# A helical minibinder against a Hypoxylaceae AA1-like protein

The starting design was a 92-residue minibinder that laid its first helix across strands and loops of the target, an AA1-like domain-containing protein from Hypoxylaceae. No affinity experiments underlie what follows; structures and outcomes alike are predictions.

Target sequence: MKTVAALSSLLLLGATSATYIPVAERQVQAPTELDVSSFSANTEPHGTGAFISFNVAAPNAVSTTCSYSDHSSVSELPSVSLRPCDDAAVEWEFRQDPSQPGSEGRYRVVITYAYDGAKKVAGYHEWPASDFPLQNLGSTVATRYSGEPDFVISNLS

Starting binder: SAKRRRRYIQLMQGFFNIYFDMYPELDKKVAELVKRGASEEELDELMEEAFDRFFEEFAKEMPDLSDEEYDEMYELFRAFFEDFLEYIVENA

Early in helix 1, binder R5 formed a salt bridge with target D86, and binder Q13 hydrogen-bonded to target S38, S40 and S53. Binder I9, M12 and F16 covered target F51. Farther along, binder F20 and Y23 met target P45 and L137, and binder D27 hydrogen-bonded to target S139. Helix 3 rested against target E44 and H46.

Each design was compared with the baseline, the best design up to that point. All edits were in the binder.

## Helix 3 and the edges of the site

D83->E with F84->M was predicted to improve binding. M84 kept the phenylalanine's contact with target H46, while the longer E83 approached target E44, a like charge that hardly explains a gain. Binder Y19 replaced Y23 as a hydrogen-bond partner of target H46, so local repacking may have helped. Both edits were kept.

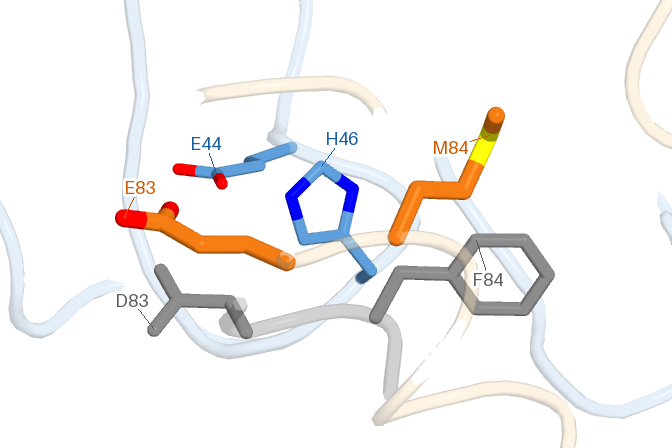
D83->E and F84->M near target E44 and H46, with old side chains gray, new ones orange and target residues blue. In every panel, a dashed line is a polar contact in that particular model; the text goes by what most predictions agree on, which may be fewer bonds.

D21->I with N91->S ranked far worse. D21 had formed a salt bridge with target R144, whereas N91 had only grazed target S139. The variant could not be placed reliably. Losing the charge pair is a plausible cause, though neither edit was tested alone.

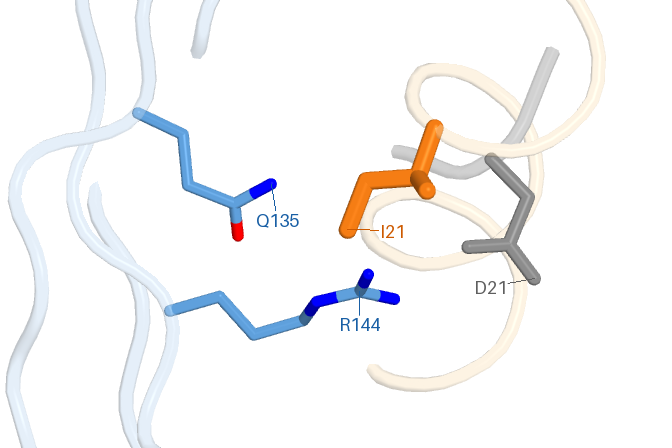
D21->I laid onto the earlier pose, with target Q135 and R144.

R4->K with N91->R was predicted to be beneficial. Position 4 made no lasting target contact before or after. The longer R91 lay against target S139 and hydrogen-bonded to its backbone, a possible source of the gain, although its effect was not isolated. Both edits entered the baseline.

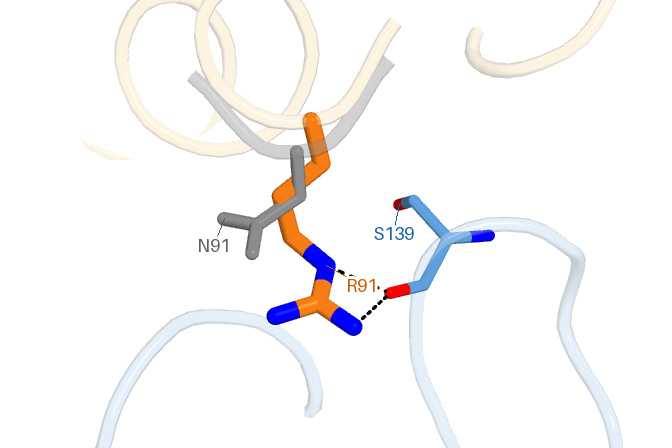
N91->R beside target S139.

## The middle of helix 1

Together, I9->F, Q13->W and F20->Q were predicted to impair binding severely. The binder adopted a different pose. Position 9 left target T65 for the region around N42, and W13 abandoned glutamine's bonds to target S38 and S53 to occupy much of the patch that binder F20 had covered. Q20 hydrogen-bonded to target Q135. Moving aromatic bulk along the helix may have driven the shift.

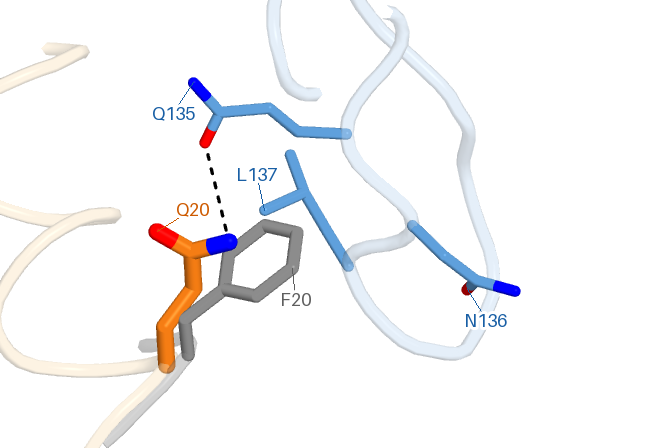
F20->Q with target Q135, N136 and L137, the old binder laid onto the new pose.

Q13->G with F20->L ranked far below the baseline, and no dependable pose emerged. Glycine could not supply Q13's side-chain hydrogen bonds and tends to destabilize helices. Leucine offered less surface than the ring that had spanned target N42, P45, L137 and R144, but its share of the loss was unclear.

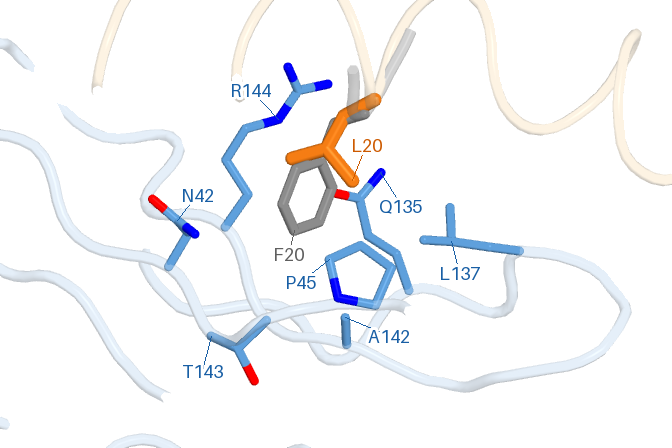
F20->L laid onto the earlier pose, among target N42, P45, L137 and R144.

The design combining F16->W, F20->I and A31->H ranked better. The larger W16 retained target N42 and F51 and added E44 and P45. The smaller I20 gave up target A142 and T143 but kept the rest of its patch, while H31 only brushed target S139. Binder Y23 also regained its hydrogen bond to target H46. A larger side chain one turn from a smaller one may have fitted this surface more closely. All three edits were carried forward.

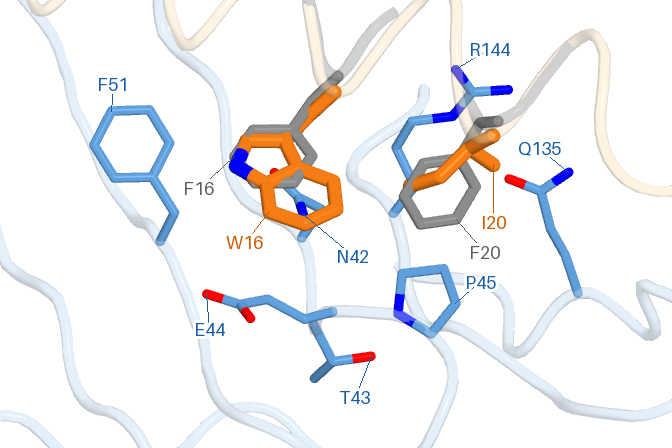
F16->W and F20->I with target N42, E44, P45, F51 and R144.

Q13->Y with P24->I was predicted to be strongly deleterious. I24 touched target L137, as proline had. Y13, however, left the target serines for N42, E44, P45 and F51, and binder R5, I9 and M12 each lost a contact. The ring was probably too bulky for glutamine's polar site.

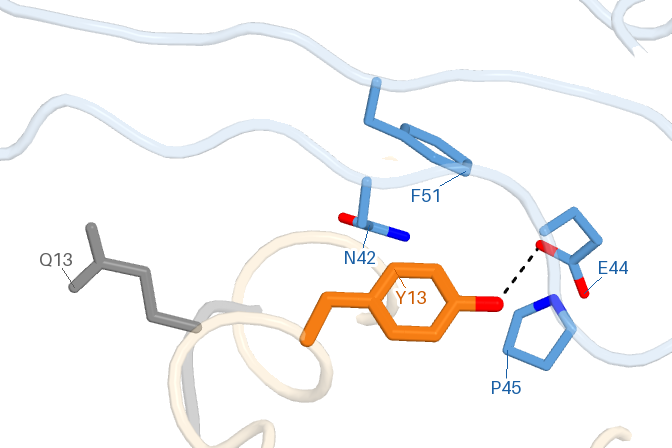
Q13->Y with target N42, E44, P45 and F51, the old binder laid onto the new pose.

W16->F with Y87->F ranked worse. Position 16 lost target E44 and P45, while F87 kept target H46 and exchanged S139 for T140. Binder Y23 also lost its hold on target H46. The result was consistent with a benefit from tryptophan's broader ring, but the missing hydroxyl at 87 could also have mattered.

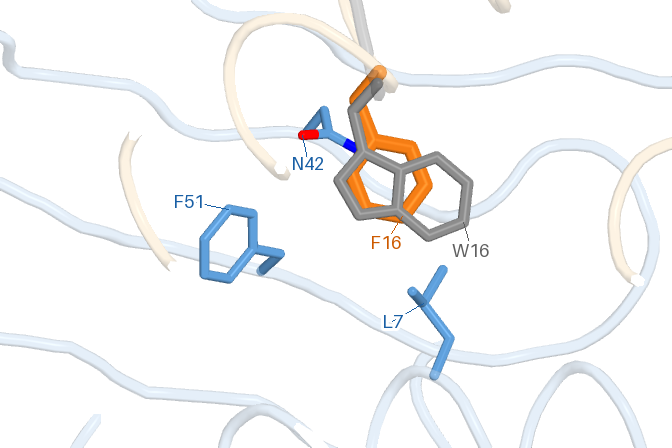
W16->F with target N42 and F51, the old binder laid onto the new pose.

## Polar contacts along the interface

R5->K, R6->N and D27->Y were together predicted to impair binding greatly, leaving the binder without a reliable placement. R5 had engaged target S67 and D86, R6 had lain against target N55, and D27 had bonded to both the backbone and side chain of target S139. Lysine kept the charge with less reach, and tyrosine replaced a compact acceptor with a large ring, so both ends of the helix may have been disturbed.

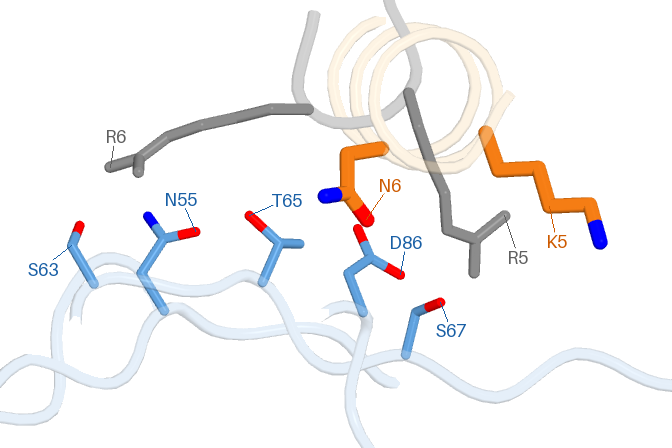
R5->K and R6->N laid onto the earlier pose, near target N55, S67 and D86.

D21->Q with Y23->L ranked much worse and gave no trustworthy pose. Neutral glutamine could not preserve the salt bridge to target R144. Leucine lacked both the ring that had contacted target P45, H46, L137 and T140 and a hydroxyl for bonding to H46. Either loss might have been responsible.

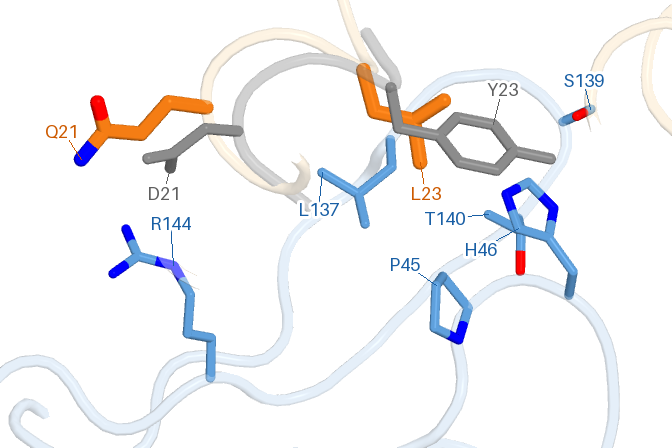
D21->Q and Y23->L with target P45, H46, L137, T140 and R144.

The combination of D27->N, E83->P and Y87->D was predicted to be highly deleterious. Its pose was uncertain, so any explanation rests on chemistry. Asparagine altered the group bonding to target S139, and aspartate removed a ring from target H46 and S139. E83 had scarcely met the target, but proline there could have distorted helix 3.

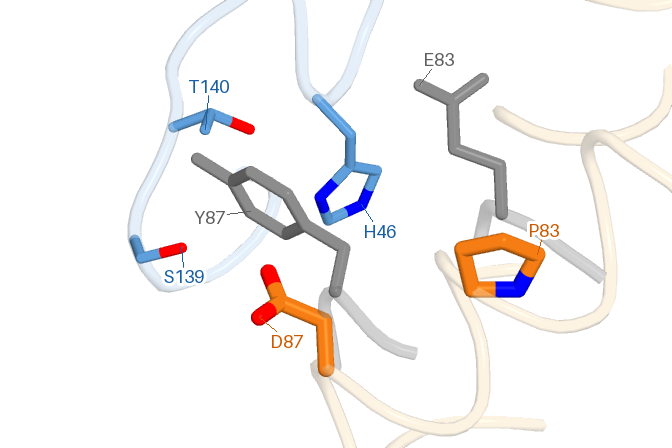
E83->P and Y87->D near target H46, S139 and T140.

Q13->N with N17->E ranked far worse, and the complex could not be modelled with confidence. Asparagine, one carbon shorter than glutamine, may have failed to span target S38 and S53. N17 had hydrogen-bonded to target R144. Although glutamate could in principle pair with that arginine, it did not rescue this design.

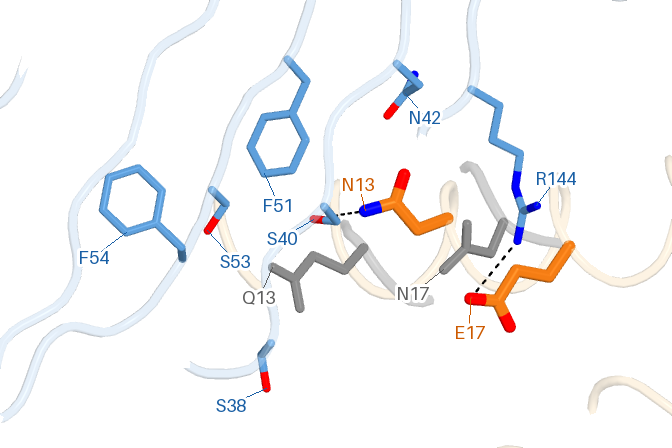
Q13->N and N17->E with target S38, S40, S53 and R144.

## The start of helix 1

A large predicted impairment of binding followed R5->L with R6->N. Leucine lost the hydrogen bond to target S67 and the salt bridge to target D86. N6 hydrogen-bonded to both instead, but offered no positive charge. Binder I9 moved from target T65 toward S67, Y68 and S69, and binder Q13 lost its bonds to target S38 and S53, suggesting that the helix had slipped.

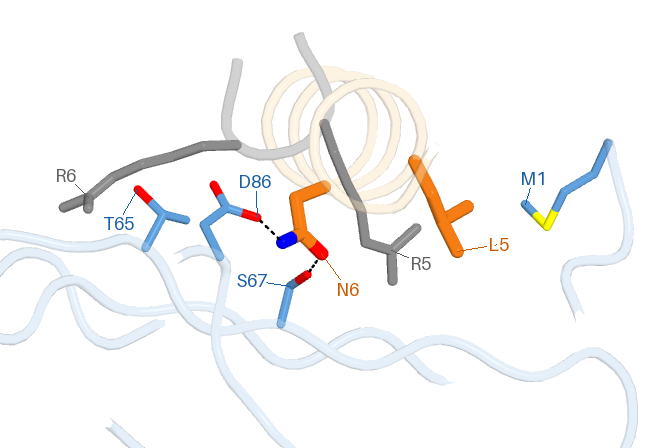
R5->L and R6->N with target T65, S67 and D86, the old binder laid onto the new pose.

R5->Y with P24->F ranked much worse than the baseline. Y5 traded the salt bridge for hydrogen bonds to the backbone of target Y68 and S69, while binder R6 took over target D86. F24 lost proline's contact with target L137, and binder I20 left target P45. The new polar contacts apparently did not make up for these losses.

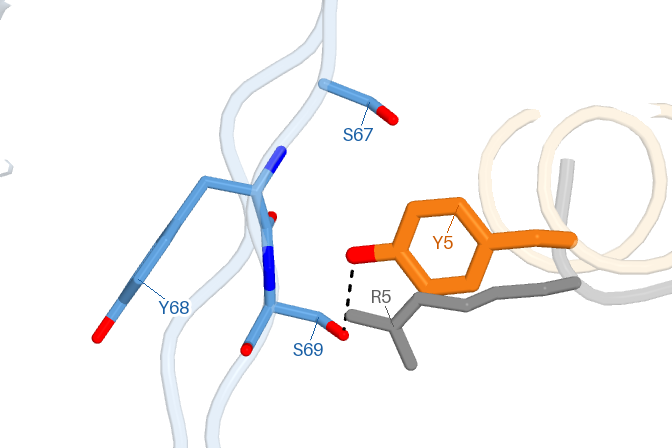
R5->Y with target S67, Y68 and S69, the old binder laid onto the new pose.

## The serine patch and the target loops

Q13->T with D27->H was predicted to be strongly deleterious. The short T13 touched target S40 and F51 without glutamine's hydrogen bonds. H27 still bonded to the side chain of target S139, but its backbone partner became target G138. Binder R5 also lost its bonds to target S67 and D86, so the disturbance seemed to spread along the helix.

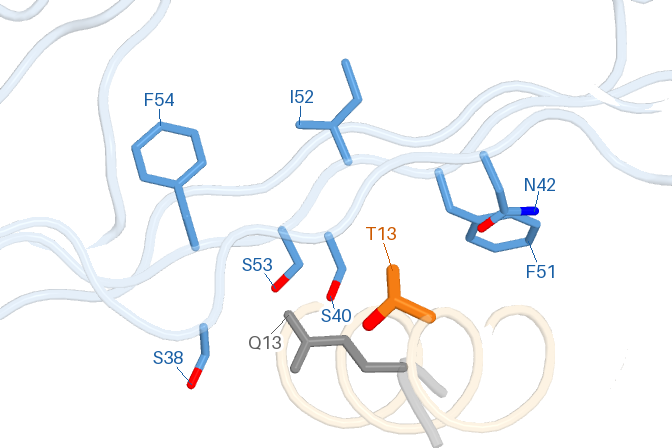
Q13->T among target S38, S40, F51 and S53.

Q13->H with Y87->H ranked worse. H13 stayed against target S40 but lost the bonds to target S38 and S53. H87 gained hydrogen bonds to target H46 while losing S139, and binder I20 left target P45. Added bonding at the edge presumably could not offset the losses nearer the center.

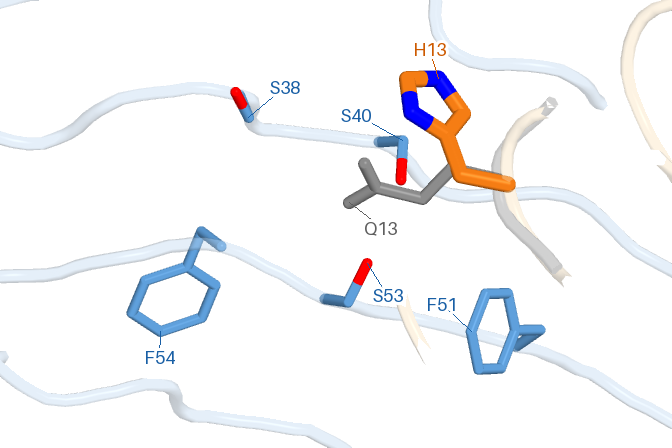
Q13->H beside target S38, S40 and S53.

## The whole interface

The best design carried R4->K, F16->W, F20->I, A31->H, D83->E, F84->M and N91->R. It ranked far better than the start, and its interface was predicted with confidence.

Final binder: SAKKRRRYIQLMQGFWNIYIDMYPELDKKVHELVKRGASEEELDELMEEAFDRFFEEFAKEMPDLSDEEYDEMYELFRAFFEEMLEYIVERA

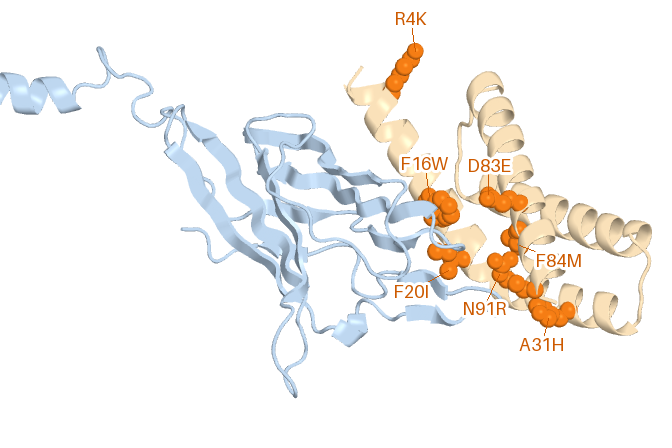
The final complex, with the target pale blue, the binder pale orange and side chains that differ from the start as orange spheres.

Because edits always came in groups, the preferences of single positions remain inferences. The predictions favored a hydrophobic stripe on helix 1: I9 and M12 over target T65 and F51, then a broad aromatic at 16 and a compact hydrophobic residue at 20 around target N42 and P45. Tyrosines at binder 23 and 87 suited target H46.

Around that stripe, they favored polar side chains of particular reach: arginine at 5 for target D86, glutamine at 13 for target S38 and S53, asparagine at 17 and aspartate at 21 for target R144, and aspartate at 27 and arginine at 91 for target S139. They disfavored designs that replaced Q13, removed either salt-bridging residue, altered D27, added bulk at 24 or put proline into helix 3, even when new contacts appeared elsewhere.